The target is the ligand-binding domain of chicken ephrin type-B receptor 5.

Target sequence: EEILLDTTGETSEIGWTSHPPDGWEEVSVRDDKERQIRTFQVCNMDEPGQNNWLRTHFIERRGAHRVHVRLHFSVRDCASMRTVASTCKETFTLYYHQSDVDIASQELPEWHEGPWTKVDTIAADESFSQVDRTGKVVRMNVKVRSFGPLTKHGFYLAFQDSGACMSLVAVQVFFYKCPAVVK

Starting nanobody, numbered sequentially along the chain: DVQLVESGGGLVQPGGSLRLSCVASGFTISNAFVGWVRQAPGKGLEWVSEILPKSITAYADSVKGRFAISRDNAKNTLYLQMNRLKPEDTAVYYCARGENFFFGIDYAGQGTQVTVSS

Backbone model:
């Protein structure tokens, strides 16, 4: 495994870009070992038509042809929310965009499916659950997706929310190298 | 120094109303997951209600339609309006903060007693 990105190693603000700005928010929390971790949260269920994008920094592919993305996330159960269930979501969508140079700005890549390649719509996995001290069931999910073949110098990831209440706890991006001949 | 101070409990007849208050210090309640839990005599903690960032509210089924959670960000104060109270609502009510919505309580107040009896 070779690591291209790992948010769990960050000791300061990660600084990914949110569009609109009041969608995804970077929040520092303490885990069960009292370590501070940087998370990204979104919970705008009070308004219909949510389309909240979060984009990483430019990630150099460093020779990777197929990239793996490991996501740790939690999604609140729609049944417990006051918001009308038809507008509540328990999924989000992962995209990537390849580029030979770091082109990112507030307008680029554009915040719609056109310039982005969809990897998958990711749902909570009921095999992972966590019961908090109040008796609420909070589901911690770990999912891995891959994409490729990659041909350009690097890429961005994007996460799209359409009305969930969720937290991205960790994002880890890696690839597998062929064993090198040692000399 | 995180501190949560509840008030507003008391004795009330069935069908009555009470409003609980919780003054927070050491953090900004508008940026946190704050809410109410309760403990009836001889029972464990029961989650009651929570208000999330952006003022989205959630309630336990047992209190939906009767209780209303709110906050005053200028006073850094959380409220619970309890209407149509039942004997089953008798408990110590705690104001609580969750650090994140998949981690439980990290701080709670001393509690305020609510007793519903004729």
């Amino acid at each position: 495994e070779e690591i291209l990105l790992d948010t769990t190693g960050e000791t300061s603000e990660i600084g990914w870009t949110s569009h609109p700005p009041d969608g995804w928010e970077e929040v520092s929390v303490r885990d069960d070992k009292e370590r501070q971790i940087r998370t990204f949260q979104v919970c705008n269920m009070d308004e219909p038509g949510q389309n909240n994008w979060l984009r990483t920094h430019f990630i150099e592919r460093r020779g990777a042809h197929r990239v793996h993305v490991r996501l740790h996330f939690s999604v609140r159960d729609c049944a417990s929310m006051r918001t009308v269930a038809s507008t509540c979501k328990e999924t989000f969508t992962l995209y990537y965009h390849q580029s030979d140079v770091d082109i990112a700005s507030q307008e680029l890549p554009e915040w719609h499916e056109g310039p982005w390649t969809k990897v998958d719509t990711i749902a909570a996995d009921e095999s992972f659950s966590q019961v908090d001290r109040t008796g609420k069931v909070v589901r911690m999910n770990v999912k891995v997706r891959s994409f490729g073949p990659l041909t350009k110098h690097g890429f961005y990831l994007a996460f799209q929310d359409s009305g969930a209440c969720m937290s991205l706890v960790a994002v880890q991006v890696f690839f597998y190298k062929c064993p090198a001949v040692v000399k | 120094d995180v501190q949560l101070v509840e008030s507003g409990g008391g004795l009330v007849q069935p069908g009555g109303s009470l409003r609980l208050s919780c003054v927070a210090s050491g953090f900004t309640i508008s940026n946190a997951f704050v809410g109410w839990v309760r403990q009836a005599p001889g029972k464990g903690l029961e989650w009651v209600s929570e208000i999330l960032p952006k003022s989205i509210t959630a309630y336990a089924d047992s209190v939906k339609g009767r209780f209303a959670i709110s906050r005053d960000n200028a006073k850094n104060t959380l409220y619970l309006q309890m209407n149509r109270l039942k004997p089953e609502d008798t408990a110590v009510y705690y104001c609580a903060r969750g650090e994140n919505f998949f981690f439980g309580i990290d701080y709670a107040g001393q509690g305020t007693q609510v007793t519903v009896s004729s």

All structures and binding effects here are model predictions, and experiments might show otherwise.

## Candidate 1

What happens when the nanobody receives P53→N, S55→R, I56→T and I105→L?

Prediction: It scores below the starting sequence, which remains the working design. Neither is placed on the target with confidence, so contacts cannot explain the drop.

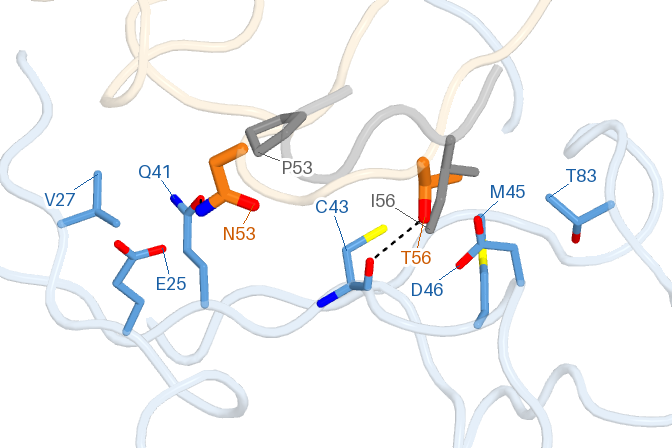
I56→T and P53→N, with old side chains gray, new ones orange and target residues, including C43, M45 and D46, blue. Only one of the repeated predictions is pictured each time, with dashes for its possible hydrogen bonds; the discussion ignores those that don't recur across predictions.

## Candidate 2

How do K54→R, I56→V, N100→L and F101→L fare together?

Prediction: They score about level with the working design and are not kept. There is still no reliable binding geometry to interpret.

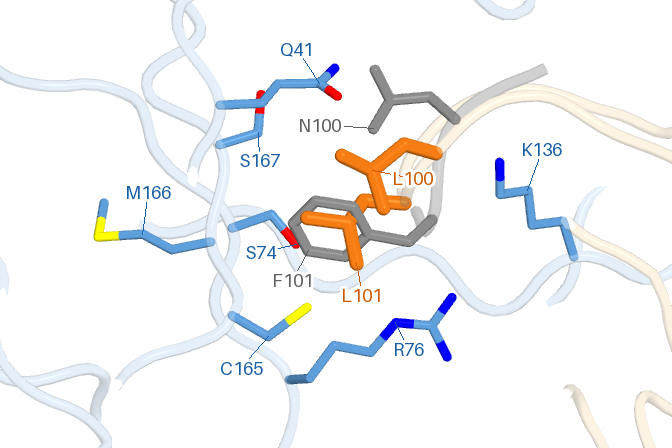
F101→L and N100→L, with target Q41, R76 and C165.

## Candidate 3

What does N100→D do alone?

Prediction: The score is essentially unchanged. The aspartate hydrogen-bonds to Q41 and S167 on the target's strands, both suitable donors for a carboxylate. These bonds bring no clear advantage, and the working design keeps N100.

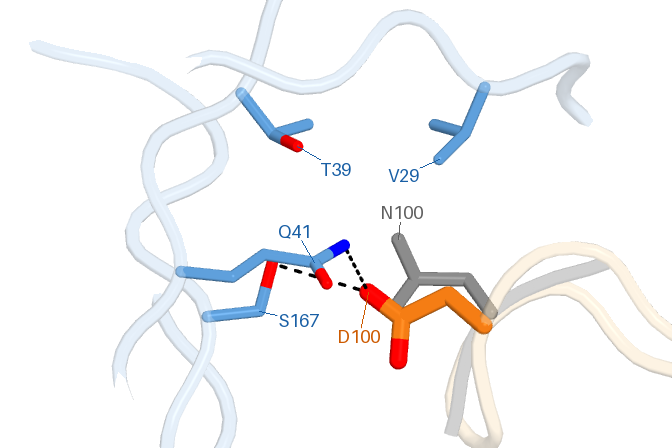
N100→D, with target V29, Q41 and S167.

## Candidate 4

And I56→T by itself?

Prediction: This scores below the working design and is dropped. Threonine is smaller and more polar than isoleucine, but the modelled complex is too uncertain to show why that matters.

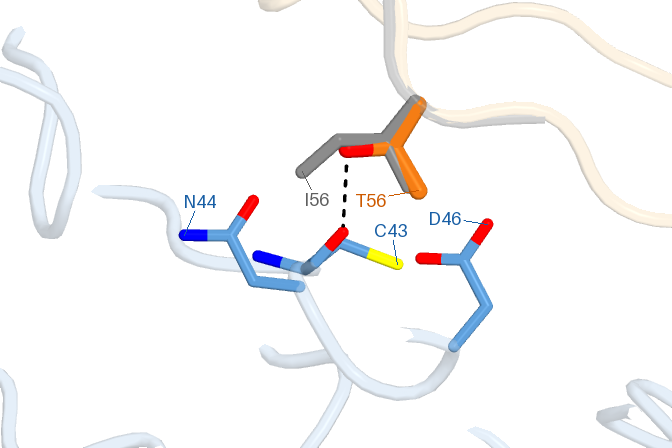
I56→T, with target C43, N44 and D46, the old binder overlaid on the new pose.

## Candidate 5

Does F102→L make a difference?

Prediction: Very little, as it scores on a par with the working design. The binder's position remains unsettled, and F102 stays.

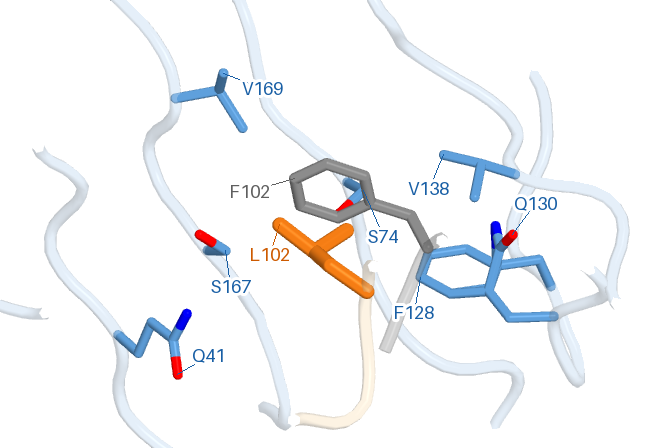
F102→L, with target Q41, S74 and S167.

## Candidate 6

What if P53→N, S55→R and I56→T come with F101→R?

Prediction: This candidate scores above the working design and replaces it. The binder now has a defined position against the target's loops. Its N53 hydrogen-bonds to the backbone of target C43 and rests against target D46. Binder R55 contacts target D46 and V84, with a backbone hydrogen bond to the former.

Binder T56 lies against target M45, M81 and T83 and hydrogen-bonds to the last, a setting that suits a side chain with both a methyl and a hydroxyl. Binder R101 meets target C43 and makes a backbone hydrogen bond to target R76.

Candidate 1 shares three of these mutations, which suggests that R101 matters, although the two also differ at position 105.

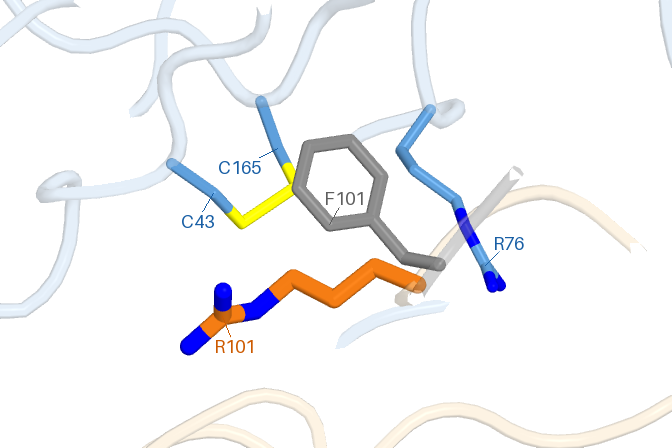
F101→R, with target C43, R76 and C165, the old binder overlaid on the new pose.

## Candidate 7

Where do E50→Y, T56→K, E99→Y and R101→E lead?

Prediction: The result scores far below the working design and is discarded. It has no dependable placement. Tyrosine cannot reproduce the salt bridge from binder E50 to target R76, lysine may fit poorly in the threonine's site, and position 101 reverses charge. Any of these could contribute.

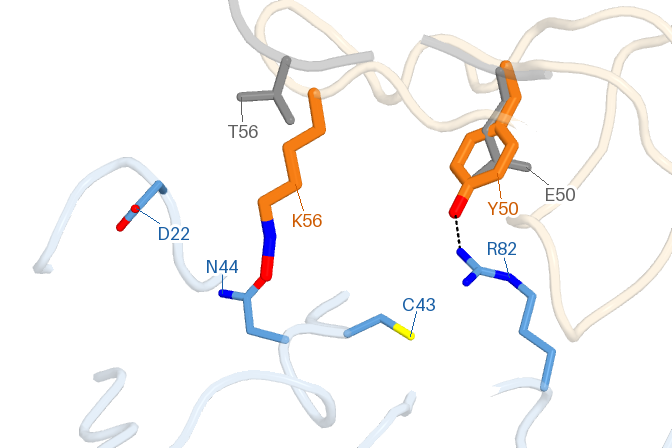
T56→K and E50→Y, with target D22, N44 and R82, the old binder overlaid on the new pose.

## Candidate 8

What about R55→F, N100→I and F103→K?

Prediction: Together they score far below the working design, which stands. Beforehand, binder R55 contacts target D46 and V84, binder F103 leans on target V29, and binder N100 only grazes the surface. Afterwards the docking is uncertain, perhaps from losing a positive charge beside an aspartate or a ring beside a valine.

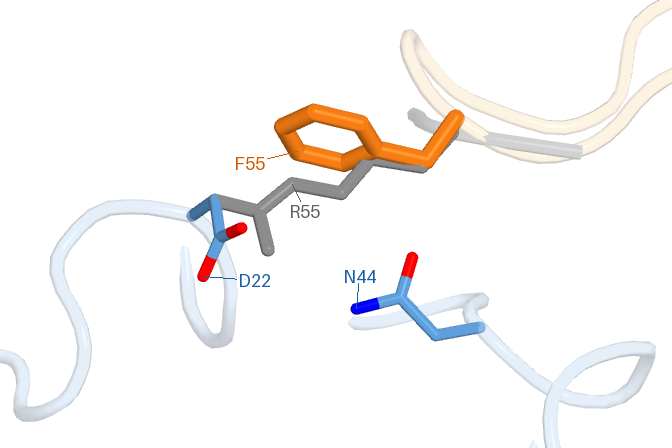
R55→F, with target D22 and N44, the old binder overlaid on the new pose.

## Candidate 9

How does the binder respond to N53→G, T56→V and N100→L?

Prediction: It scores far below the working design, and none is kept. No trustworthy complex emerges. Valine has threonine's shape without its hydroxyl, so losing the hydrogen bond to target T83 is one possible cause, though the other two mutations may share the blame.

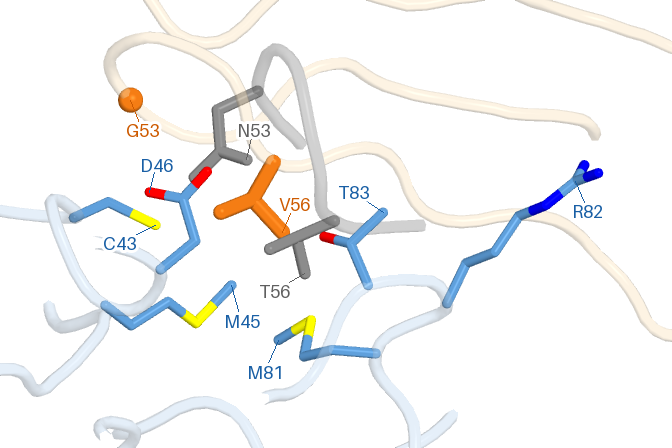
T56→V and N53→G, with target M45, D46 and T83.

## Candidate 10

What follows from V34→M, N100→D and I105→L?

Prediction: The trio scores above the working design and is carried forward. Where the asparagine only skims the target, binder D100 sits against target V29 and Q41 and hydrogen-bonds to the glutamine. Binder K64 also gains contact with target S80.

Binder M34 makes no consistent contact, and L105, like the isoleucine before it, just brushes target R133 and T134. The contacts point toward D100, but it is not tested alone in this background, and it makes little difference in candidate 3.

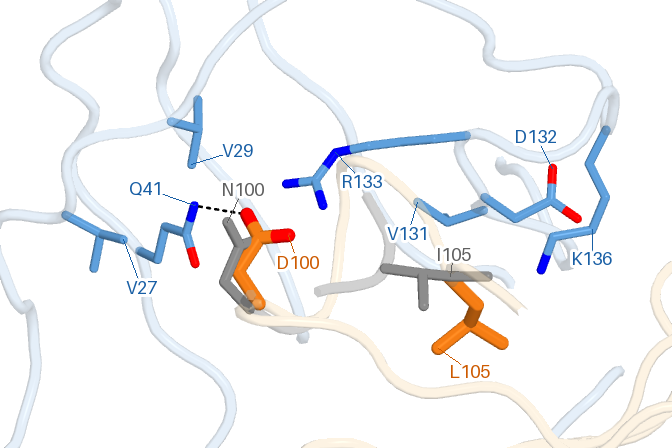
N100→D and I105→L, with target V29, Q41 and R133.

## Candidate 11

What is the effect of K54→Y, G104→Y and L105→K?

Prediction: This set scores far below the working design and is set aside. All three positions begin with only glancing contacts. Binder Y104 now presses on target V131 and V137, and binder K105 hydrogen-bonds to the backbone of target R30 and D31, while Y54 finds no steady partner.

The binder also shifts, losing contacts from its L45, N53 and K64 to target T134, D46 and M81, respectively. The new contacts seem to come at the cost of a better overall fit.

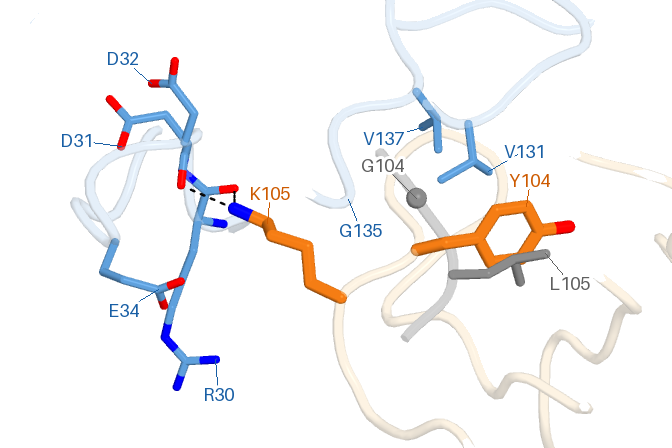
L105→K and G104→Y, with target R30, D31, V131 and V137, the old binder overlaid on the new pose.

## Candidate 12

How do T56→I, R101→K, F102→P and L105→I compare?

Prediction: They score far below the working design, which is retained. The binder loses its defined position. Its F102 ordinarily covers target Q41, R76, C165, M166 and S167, whereas proline offers less surface and constrains the backbone. Isoleucine at 56 also lacks a hydroxyl for target T83. Either loss could matter.

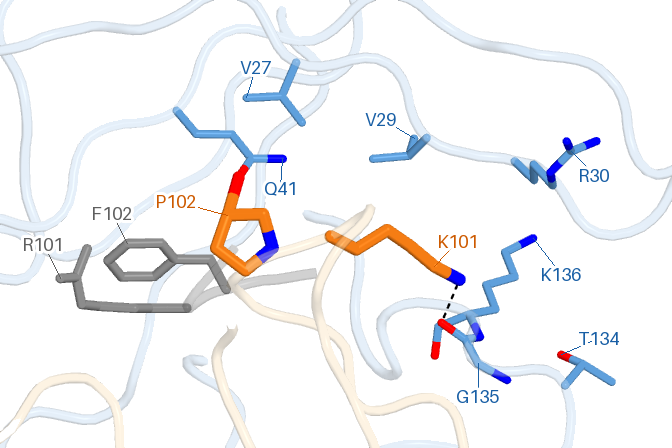
F102→P and R101→K, with target V29, Q41 and K136, the old binder overlaid on the new pose.

## Candidate 13

What comes of T57→D, Y59→L, R101→T and F102→V?

Prediction: The candidate scores far below the working design and is not adopted. Its placement is unreliable. In the working design, binder T57 and Y59 pair backbone to backbone with target R82 and S80. New side chains could disturb that alignment indirectly, while shorter ones at 101 and 102 probably give up packing around target C43 and C165.

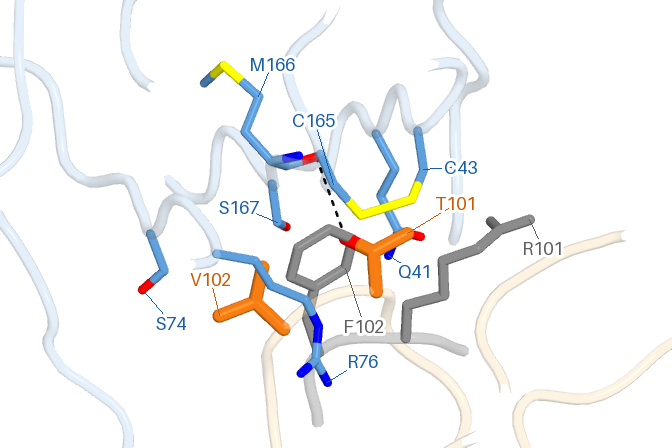
F102→V and R101→T, with target C43, R76 and C165.

## Candidate 14

Where do N53→G, G104→P and L105→I land?

Prediction: They score roughly even with the working design, which stays. Binder G53 only grazes target D46, and position 104 remains peripheral. Binder I105 gains a backbone hydrogen bond to target R133 and contact with target T134, but binder L52, T56 and K64 lose packing on target M45, M81 and S80. Gains and losses appear to cancel. Glycine at 53 is tolerated here, making it a less likely culprit in candidate 9.

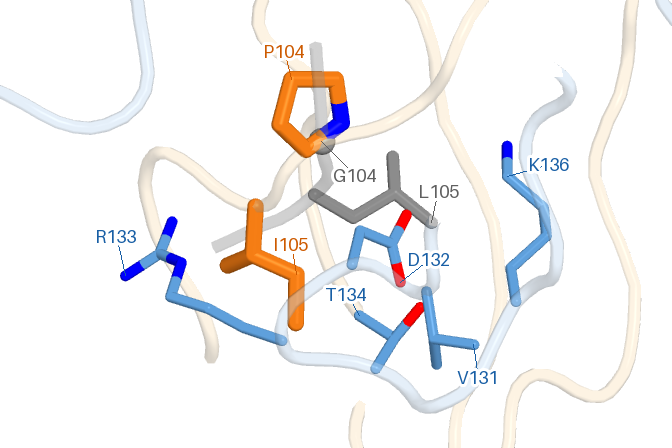
L105→I and G104→P, with target D132, R133 and T134.

## Candidate 15

What does R101→D do on its own?

Prediction: It scores far below the working design, so arginine stays. This one mutation leaves the binder without a credible placement. Aspartate may be too short to pack on target C43 as arginine does, or its negative charge may be unwelcome.

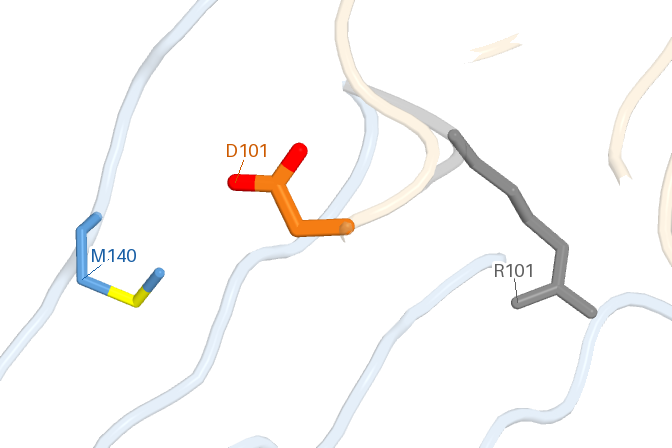
R101→D, with target M140, the old binder overlaid on the new pose.

## Candidate 16

Does shortening a side chain by one carbon, with E50→D, matter?

Prediction: Yes, it scores above the working design and takes its place. Both acids form a salt bridge with target R76. Elsewhere, binder E99 gains a salt bridge with target R30 and binder F102 reaches target S74, while binder F103 leaves target V29. The shorter acid may let the neighbouring loop settle more favorably.

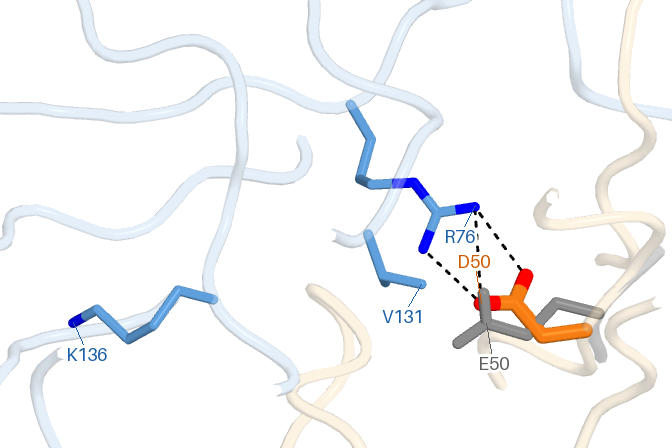
E50→D, with target R76, V131 and K136.

## Candidate 17

And R101→K alone?

Prediction: It scores about the same as the working design, which keeps R101. Lysine preserves the packing on target C43 and the backbone hydrogen bond to target R76. Contacts with target T134 and K136 appear, while binder F102 loses target S74. Read beside candidate 15, this suggests that a long, positive side chain suits position 101, and that candidate 12 suffers mainly from its other mutations.

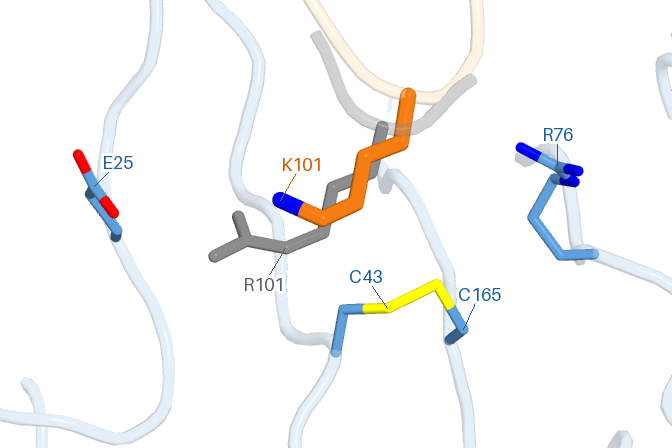
R101→K, with target E25, C43 and R76.

## Candidate 18

How do T56→H, A58→Y and D100→N turn out?

Prediction: The combination scores far below the working design and is rejected. The complex is no longer well defined. Binder T56 and A58 both lie against target M81, where larger rings may not fit. Position 100 also loses the carboxylate that sits beside target Q41.

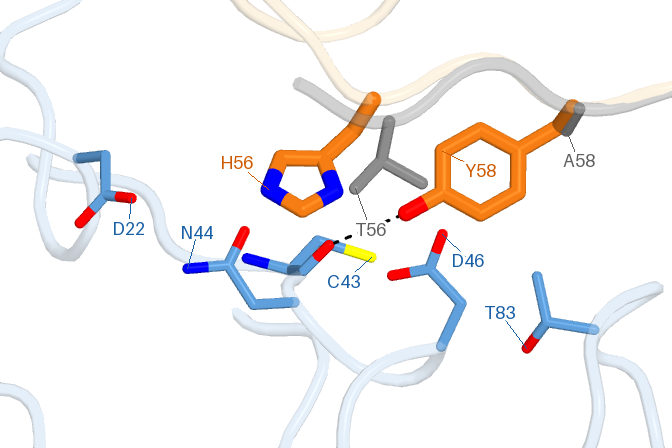
T56→H and A58→Y, with target C43, D46 and T83, the old binder overlaid on the new pose.

## Candidate 19

What happens with D50→E, T56→I, F102→P and L105→I?

Prediction: This scores far below the working design and is not kept. Its docking is uncertain. Earlier candidates hold a defined position with E50 or I105, so suspicion falls on T56→I and F102→P, both shared with candidate 12. They remove the hydroxyl near target T83 and the ring over target C165 to S167, but their effects cannot be separated.

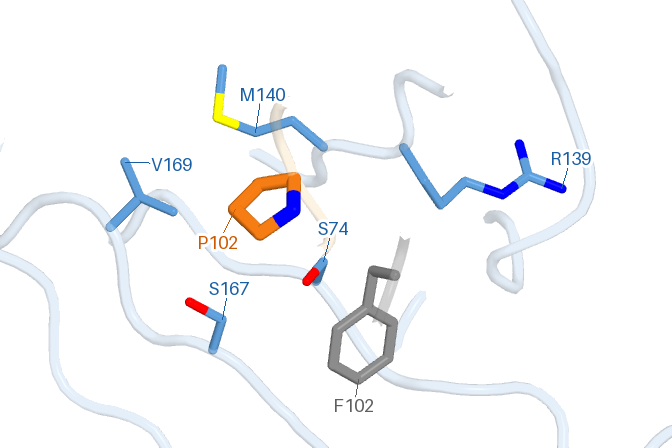
F102→P, with target S74, S167 and V169, the old binder overlaid on the new pose.

## What this target wants

Candidate 16 is the best overall and scores far above the start, with a moderately confident predicted interface. It carries V34→M, E50→D, P53→N, S55→R, I56→T, N100→D, F101→R and I105→L.

Final sequence: DVQLVESGGGLVQPGGSLRLSCVASGFTISNAFMGWVRQAPGKGLEWVSDILNKRTTAYADSVKGRFAISRDNAKNTLYLQMNRLKPEDTAVYYCARGEDRFFGLDYAGQGTQVTVSS

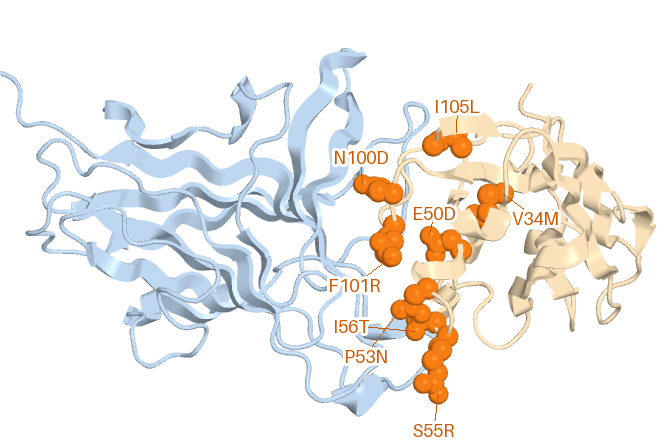
The final complex, with the target pale blue, the binder pale orange and side chains that differ from the start as orange spheres.

The predictions favor an acid at binder position 50 for target R76, preferably aspartate, and arginine or lysine at 101 against target C43. Both preferences rest on single mutations.

With less direct support, they favor a small hydroxyl-bearing residue at 56 for target M45, M81 and T83, although threonine alone lowers the starting design's score. Nearby, binder N53 and R55 meet target D46, L52 and a small A58 supply nonpolar contact with target M81, and the backbone at 57 and 59 pairs with target R82 and S80. In the binder's third loop, acids at 99 and 100 engage target R30 and Q41, while an aromatic ring at 102 spans target Q41, S74, R76 and C165 to S167.

The predictions disfavor aspartate at 101. They also disfavor the combinations that replace T56 or F102 once the interface has formed, and the one that adds new contacts at 104 and 105 while shifting the binder away from those it already has.